The starting design is a nanobody against adrenal ferredoxin, a small iron-sulfur electron carrier. It sits on an acidic stretch of helix and loop, using all three CDRs and part of its framework. Every structure and binding effect here is computed, and none is measured.

Target sequence: MDCSEDKVTVHFINRDGDKLTAEGKIGDSLLDVVVDSNLDIDGFGACEGTLACSTCHLIFEDQIFKKLDAITDEEMDMLDLAYGLTETSRLGCQICLKKFMNNMTVRVPEAVADVRQSIDMSKNS

Starting nanobody: EVQLVESGGGLVQAGGSLRLSCVASGIESRPPFTAWYRQPPGNERDWVATILRRRTLYADSVKGRFTVSRDNAKNTLYLQMNSLEPEDTATYYCWDMKNRIWGQGTLVTVSS

In silico complex, binder last:
């Protein structure tokens, strides 16, 4: 008997490729999950879910994305400004856990790379 | 009732062009956040392009060949397809992200 039916496990693929696994309960936002589990995702959720930033931007699996609640105009405006935007992008602070999301994988979008830093570090042949 | 109707599909030779239309009805005034998907014969629907308020996103396989545009006065989204290849053969659908509805599709066949 599974006594954790109201719990949802989420796998976050961080920018460096690391898989961060956390558990939340139905109704928690993905921002809540990151904060409550103290996941090491740099800069995530800077505006604390107020739709004043896009730092809770997450990339979803296609079949999950299609089942997410309808996007609001306010979220859409903020997403339109997001770096690394994809066809399955949403703001995690606006996505609340539901049972079908159990064991889903979400990806943290790539930040603006420091082109100078990448070139300097790659000068080895 | 909110409806999306695609049109403009047909048979075209490789290297040719087609322009698809997606007309929205039953929506007061705003068909933003519409995507084009395509379903090749015997396969699942694949994402093609998404139009947002200020940005347009394209699948890598169509970048540089396909262009999305919008006519707000007609509640119509266009997909201009250039340099068509046989791999582009599919039924093309538009999808409204805000109302979460699909059109009925328009068939595009690209012959070699």
């Amino acid at each position: 008997m599974d006594c954790s039916e109201d719990k949802v496990t989420v796998h976050f693929i961080n920018r460096d490729g690391d898989k961060l696994t956390a558990e939340g309960k139905i109704g928690d936002s993905l921002l809540d999950v990151v904060v409550d589990s103290n996941l090491d995702i740099d800069g995530f959720g800077a505006c604390e879910g107020t739709l004043a930033c896009s730092t809770c931007h997450l990339i979803f699996e296609d079949q999950i994305f299609k089942k997410l609640d309808a996007i609001t105009d306010e979220e859409m405006d903020m997403l339109d400004l997001a770096y690394g935007l994809t066809e399955t992008s949403r703001l995690g602070c606006q996505i609340c856990l539901k049972k079908f999301m159990n064991n889903m994988t979400v990806r943290v979008p790539e930040a603006v790379a420091d082109v100078r830093q990448s070139i300097d570090m790659s000068k080895n042949s | 009732e909110v409806q999306l109707v695609e049109s403009g599909g047909g048979l075209v030779q490789a290297g040719g062009s087609l322009r698809l239309s997606c007309v929205a009805s039953g929506i007061e005034s705003r068909p933003p956040f519409t995507a084009w998907y395509r379903q090749p014969p015997g396969n699942e629907r694949d994402w093609v392009a998404t139009i947002l308020r200020r940005r347009t996103l394209y699948a890598d396989s169509v970048k540089g060949r396909f262009t999305v545009s919008r006519d707000n006065a007609k509640n119509t989204l266009y997909l201009q397809m250039n340099s068509l290849e046989p791999e582009d053969t599919a039924t093309y659908y538009c999808w409204d992200m805000k109302n979460r509805i699909w059109g009925q599709g328009t068939l595009v066949t690209v012959s070699s």

Numbering runs sequentially along each chain, with no antibody scheme. CDR2 lies against the target from Asp73 to Thr86, CDR3 covers target Phe65 to Asp73, and CDR1 touches target Met76. The nanobody's framework residues Tyr37 and Trp47 rest on target Lys66 and Glu87, respectively. Each step mutates the working design, meaning the best so far, and is compared with it.

Step 1 puts valine in place of Arg53, a CDR2 residue that forms salt bridges with target Asp73 and Asp77. Predicted affinity decreases. No reliable pose emerges, but valine cannot pair with either carboxylate, and in this background the lost attraction probably goes uncompensated.

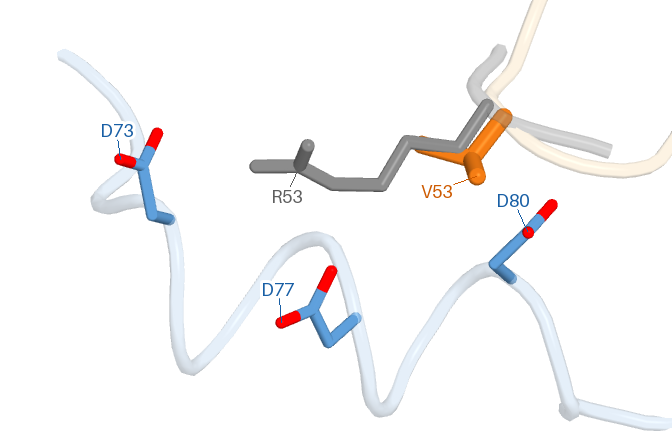
Valine (new, orange) in place of Arg53 (old, gray), overlaid on the earlier pose, with target Asp73, Asp77 and Asp80 in blue. In every panel, a dashed line is a polar contact in that particular model; a bond that most other predictions lack is treated as absent in the text.

Step 2 tries leucine in place of Phe33, the CDR1 contact with target Met76. The variant ranks lower and cannot be placed with confidence. Leucine may fill this space less well than an aromatic ring.

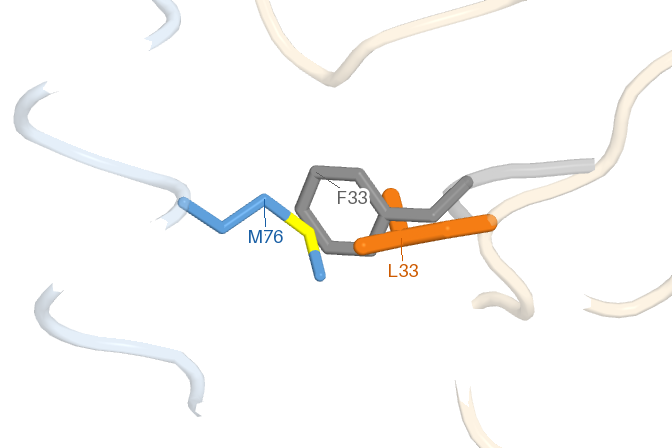
Leucine in place of Phe33, overlaid on the earlier pose beside target Met76.

Step 3 combines glutamine in place of Thr50, isoleucine in place of Leu52 and tyrosine in place of Arg54, all in CDR2. Thr50 grazes target Glu87, Leu52 leans on target Leu85, and the backbone of Arg54 hydrogen-bonds to target Asp80. The result is inferior by the score. Its pose is uncertain, and no single mutation can be blamed.

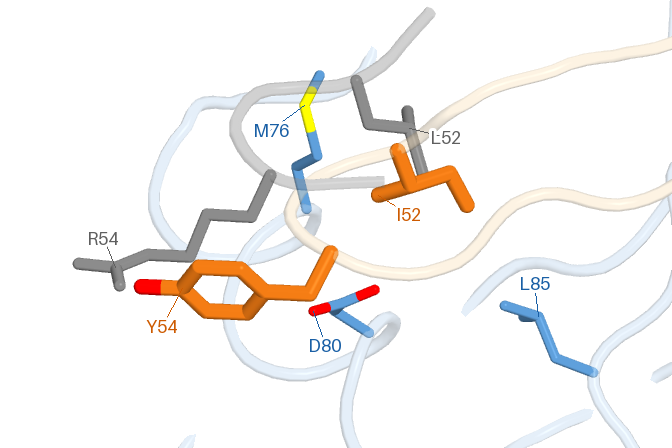
Isoleucine in place of Leu52 and tyrosine in place of Arg54, with target Met76, Asp80 and Leu85.

Step 4 places tyrosine in place of Arg55, which reaches from CDR2 to hydrogen-bond with the target backbone at Asp80 and Ala82 and lies against target Leu85. Predicted affinity decreases, with no dependable pose. A single hydroxyl probably cannot reproduce arginine's several hydrogen bond donors.

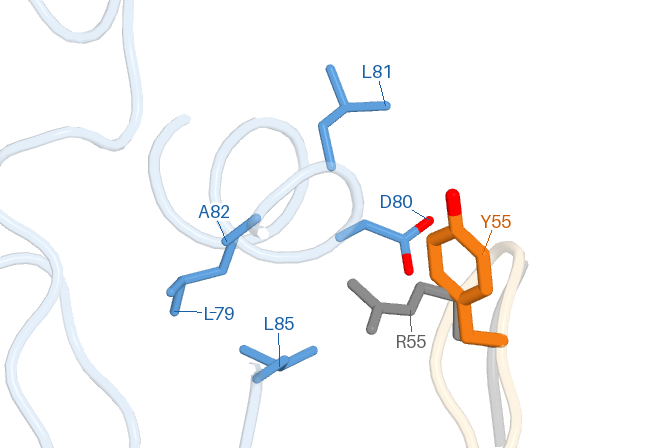
Tyrosine in place of Arg55, overlaid on the earlier pose near target Asp80, Ala82 and Leu85.

Step 5 pairs tyrosine in place of Arg55 with lysine in place of Arg54, changing two contacts with target Asp80. It ranks lower, and its placement is unresolved. Lysine keeps the charge at 54, so the tyrosine may be explanation enough.

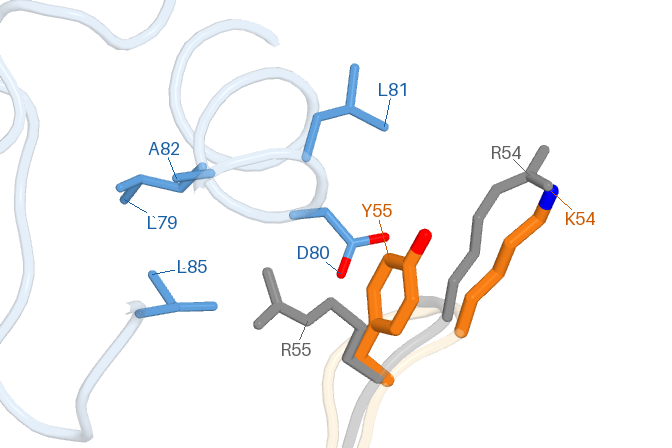
Tyrosine in place of Arg55 and lysine in place of Arg54, overlaid on the earlier pose near target Asp80, Ala82 and Leu85.

Step 6 introduces valine in place of Lys98, the CDR3 salt bridge partner of target Asp73. This is inferior by the score. The geometry is uncertain, but losing the charge pair is the likely cost.

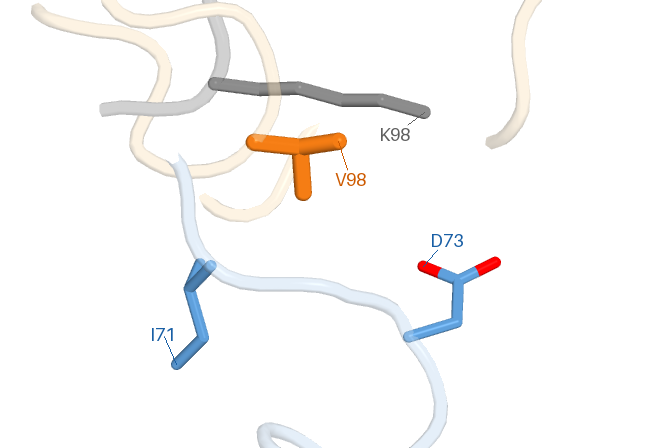
Valine in place of Lys98, with target Ile71 and Asp73.

Step 7 has aspartate in place of Thr50, near target Glu87, and arginine in place of Leu52, on target Leu85. Predicted affinity decreases, and no clear pose forms. Either mutation could hurt, since one brings two acids together and the other puts a charge on a hydrophobic contact.

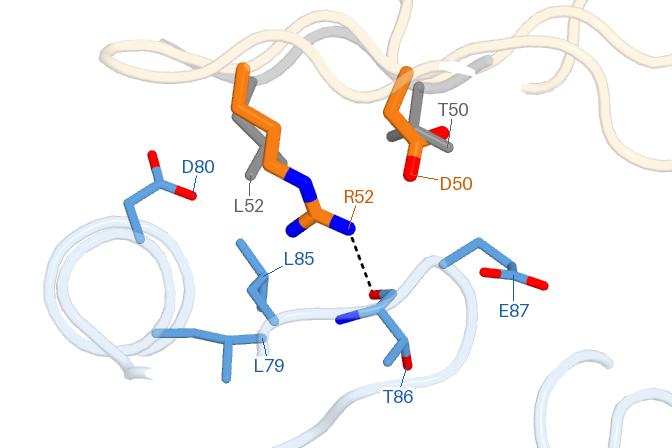
Arginine in place of Leu52 and aspartate in place of Thr50, with target Asp80, Leu85 and Glu87.

Step 8 brings leucine in place of Phe33, tyrosine in place of Arg55 and arginine in place of Lys98, at contacts with target Met76, Asp80 and Asp73, respectively. The variant ranks lower and lacks a trustworthy pose. The first two mutations each lose alone, so this says little about arginine at 98.

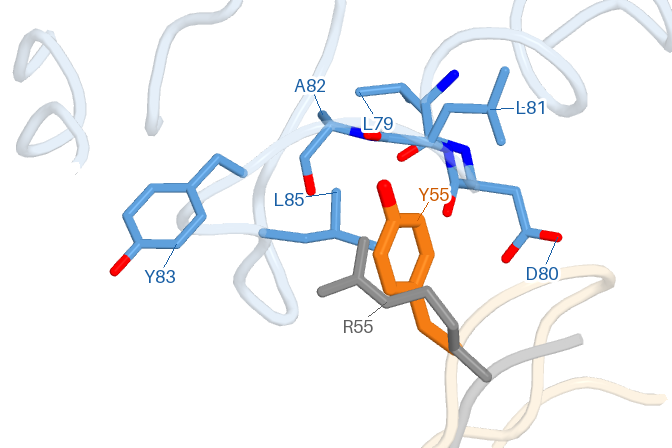
Tyrosine in place of Arg55, overlaid on the earlier pose near target Asp80, Ala82, Tyr83 and Leu85.

Step 9 sets glutamate in place of Lys98, opposite target Asp73. Predicted affinity decreases. The pose is unsettled, but repulsion between carboxylates presumably replaces the salt bridge.

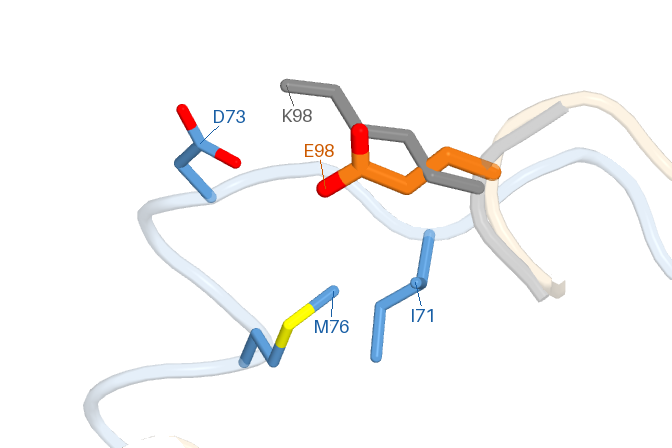
Glutamate in place of Lys98, overlaid on the earlier pose near target Ile71, Asp73 and Met76.

Step 10 uses aspartate in place of Arg54, valine in place of Leu57 and leucine in place of Arg100. In CDR2, Arg54 meets target Asp80 and Leu57 covers target Leu85 and Thr86. In CDR3, Arg100 hydrogen-bonds to the backbone of target Leu68. The combination is inferior by the score, with no convincing pose. A more negative binder plausibly suits this acidic surface poorly, though the three effects cannot be separated.

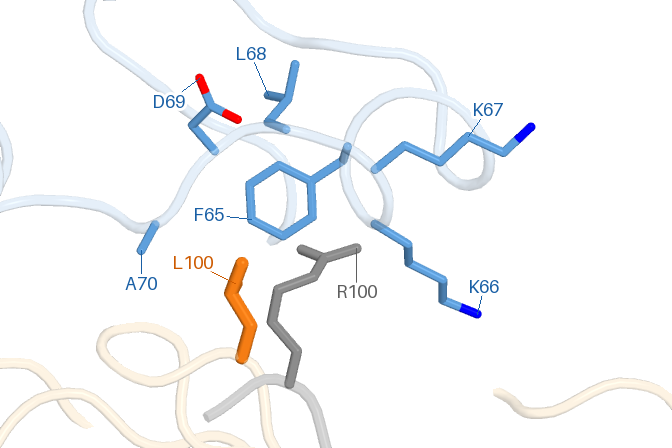
Leucine in place of Arg100, with target Phe65 through Ala70.

Step 11 puts glycine in place of Pro32, a CDR1 residue with no consistent target contact. It ranks higher and becomes the working design. Gly32 only brushes target Met76, but the nanobody's Arg53 now packs against that methionine. Removing the proline ring may let the neighboring loops settle more comfortably.

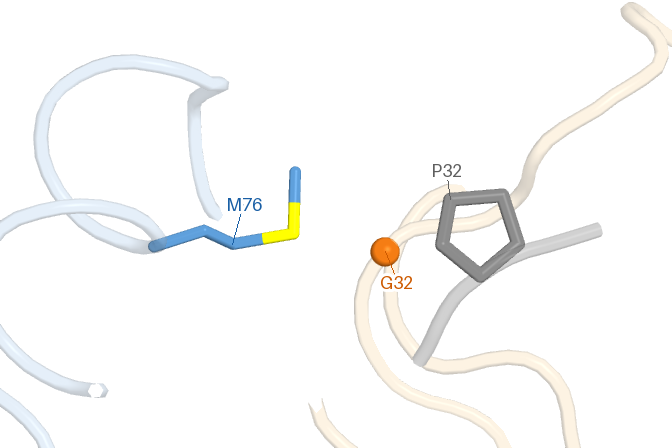
Glycine in place of Pro32, with target Met76.

Step 12 tries leucine in place of Gly32, beside target Met76, and valine in place of Phe33, whose ring now contacts target Ile71, Met76 and Leu79. Predicted affinity decreases sharply, leaving no reliable pose. Crowding at 32, lost packing at 33, or both could be responsible.

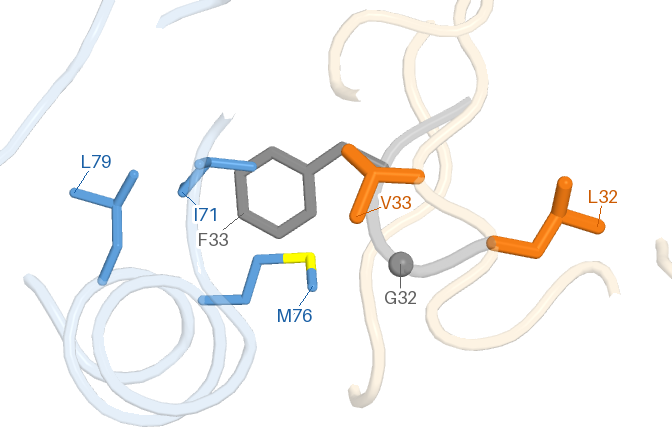
Valine in place of Phe33 and leucine in place of Gly32, overlaid on the earlier pose near target Ile71, Met76 and Leu79.

Step 13 combines isoleucine in place of Leu52 with valine in place of Arg53. Leu52 touches target Asp80 and Leu85, while Arg53 pairs with target Asp73 and Asp77 and lies along target Met76. The result is far superior by the score, and both mutations are carried forward.

Ile52 keeps leucine's partners. Val53 packs against target Met76 and Asp80 and retains the hydrogen bond from its own backbone to that aspartate. Elsewhere in the nanobody, Phe33 reaches target Phe65, and Arg30 gains a salt bridge to target Asp77 and a hydrogen bond to the backbone of target Asp73. Arg30 thus seems to take over the job of Arg53. The same valine loses in step 1, so its value depends on context, presumably Gly32, Ile52 or both.

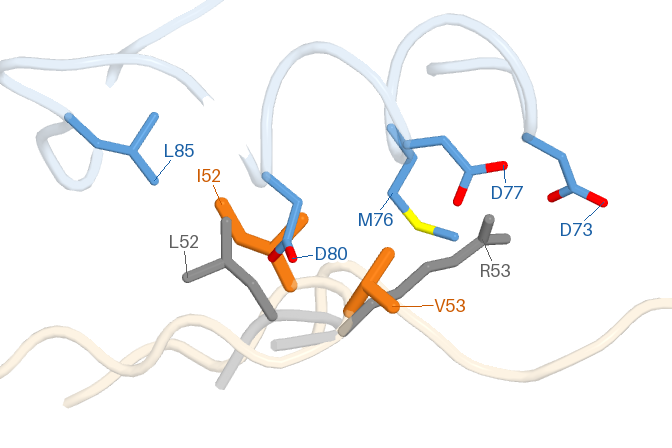
Valine in place of Arg53 and isoleucine in place of Leu52, with target Asp73, Met76, Asp77, Asp80 and Leu85.

Step 14 introduces alanine in place of Pro31, isoleucine in place of Leu57 and glutamine in place of Met97, one in each CDR. Pro31 skims target Met76, Leu57 covers target Leu85 and Thr86, and Met97 contacts target Phe65 and Ile71. Predicted affinity increases, and all three join the working design.

Ala31 and Ile57 keep the old contacts, while Gln97 keeps only target Phe65. The nanobody's Tyr37 gains a hydrogen bond to target Lys66, and its Trp95 packs against the same lysine. Ile52 picks up target Met76 as Phe33 releases it, and Arg100 leaves target Ala70. The gain may come from this wider adjustment.

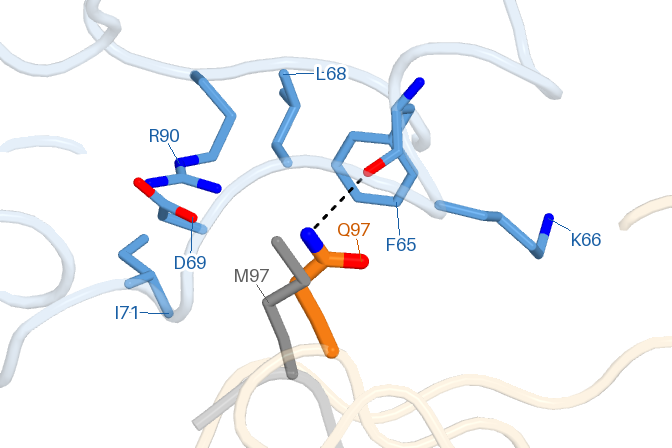
Glutamine in place of Met97, with target Phe65, Lys66, Leu68 and Ile71.

Step 15 has tyrosine in place of Val53, which rests on target Met76 and Asp80. It ranks lower. Tyr53 holds on to the aspartate but loses the methionine, while Ile52 loses target Asp80 and Lys98 loses target Met76. The ring is probably too bulky for close packing here.

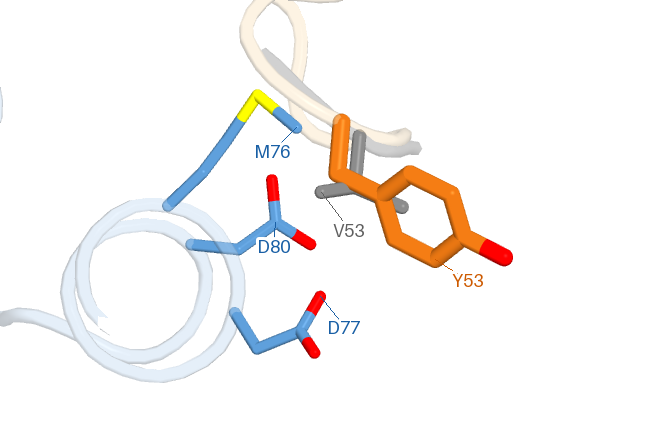
Tyrosine in place of Val53, with target Met76, Asp77 and Asp80.

Step 16 pairs tyrosine in place of Gly32 with leucine in place of Lys98. Both old residues border target Met76, and the lysine also pairs with target Asp73. The variant is far inferior by the score and has no credible pose. Added bulk at 32 and lost charge at 98 are both plausible causes.

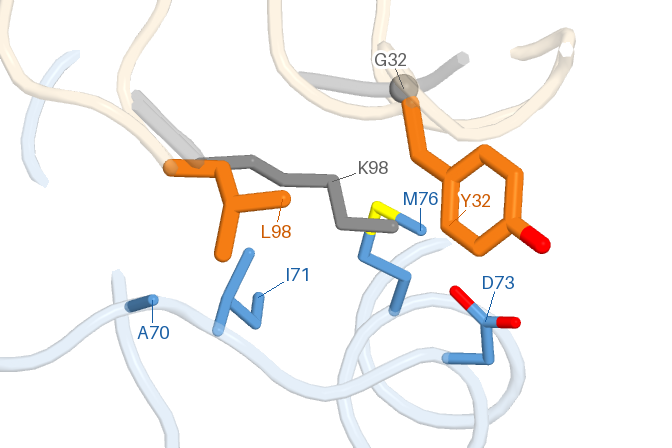
Leucine in place of Lys98 and tyrosine in place of Gly32, overlaid on the earlier pose near target Ile71, Asp73 and Met76.

Step 17 puts leucine in place of Arg30, the CDR1 residue that lies against target Asp73 and forms a salt bridge with target Asp77. Predicted affinity decreases steeply. Leu30 makes no lasting contact, the nanobody shifts, and Arg55 loses its packing against target Asp80. This single mutation suggests that Arg30 has become an anchor.

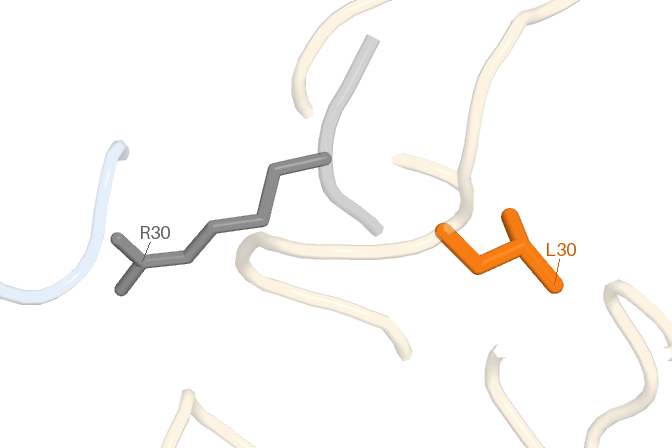
Leucine in place of Arg30, with the old binder overlaid on the new pose and no target residue near enough to draw.

Step 18 tries valine in place of Arg30, the partner of target Asp77, and leucine in place of Ile57, on target Leu85 and Thr86. It ranks far lower. Leu57 keeps those contacts, but Val30 finds no stable partner and the pose moves. Ile52 and Lys98 lose target Met76, and Val53 loses its backbone hydrogen bond to target Asp80. Given step 17, the missing arginine is the likelier cause.

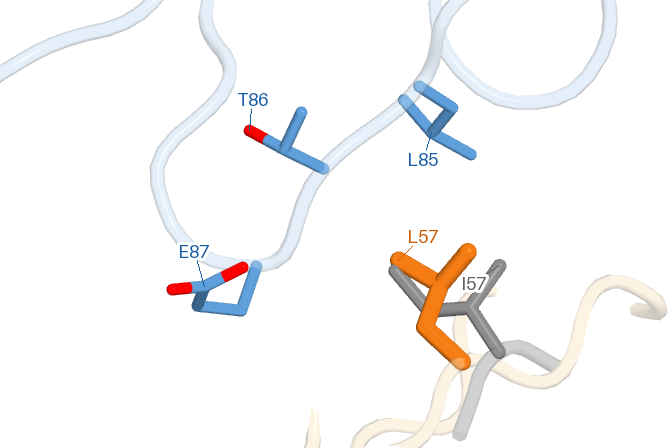
Leucine in place of Ile57, with target Leu85, Thr86 and Glu87.

Step 19 sets methionine in place of Gln97, which touches target Phe65. Predicted affinity decreases, although methionine contacts target Leu68 and Ile71 as well as Phe65. This reversal supports a contribution from glutamine in step 14, but the contacts do not explain the preference.

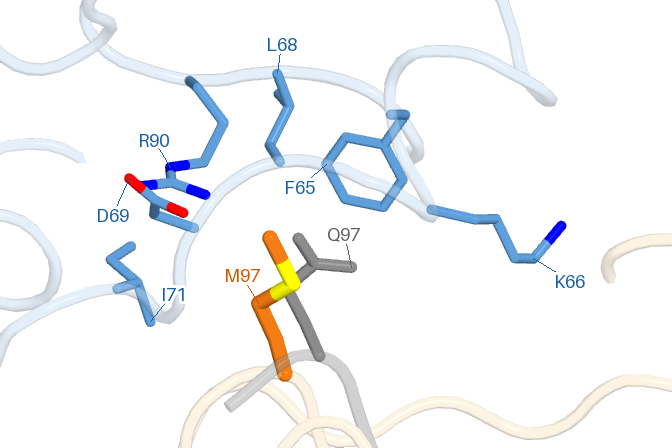
Methionine in place of Gln97, with target Phe65, Leu68 and Ile71.

The best design overall comes from step 14 and carries Ala31, Gly32, Ile52, Val53, Ile57 and Gln97. It ranks far higher than the start, and its interface is predicted with confidence.

Final nanobody: EVQLVESGGGLVQAGGSLRLSCVASGIESRAGFTAWYRQPPGNERDWVATIIVRRTIYADSVKGRFTVSRDNAKNTLYLQMNSLEPEDTATYYCWDQKNRIWGQGTLVTVSS

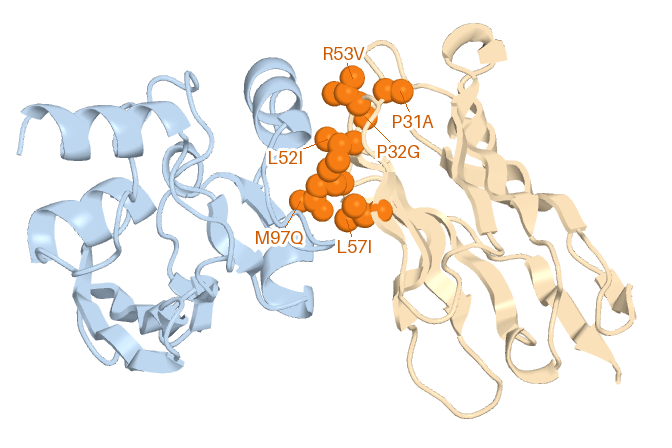
The final complex, with the target pale blue, the nanobody pale orange and side chains that differ from the start as orange spheres.

The predictions favor a binder that meets this target's acids with well-placed positive charges: Arg30 at target Asp77, Lys98 at target Asp73, and Arg55 at the target backbone around Asp80 and Ala82. Between these, they favor aromatic Phe33 over target Phe65, Ile71 and Leu79, and aliphatic side chains at 52, 53 and 57 over target Met76 and Leu85, with the CDR2 backbone hydrogen-bonded to target Asp80. They also prefer glycine at 32 and glutamine over methionine at 97, in a pose where the nanobody's Tyr37, Trp95 and Trp102 surround target Lys66.

By the same predictions, the things to avoid are removing the positive charge at 30, 55 or 98, shrinking Phe33, putting tyrosine at 53, and probably adding bulk at 32 or acids to CDR2. Giving up Arg53 is favored only in a setting where another arginine covers its acidic partners.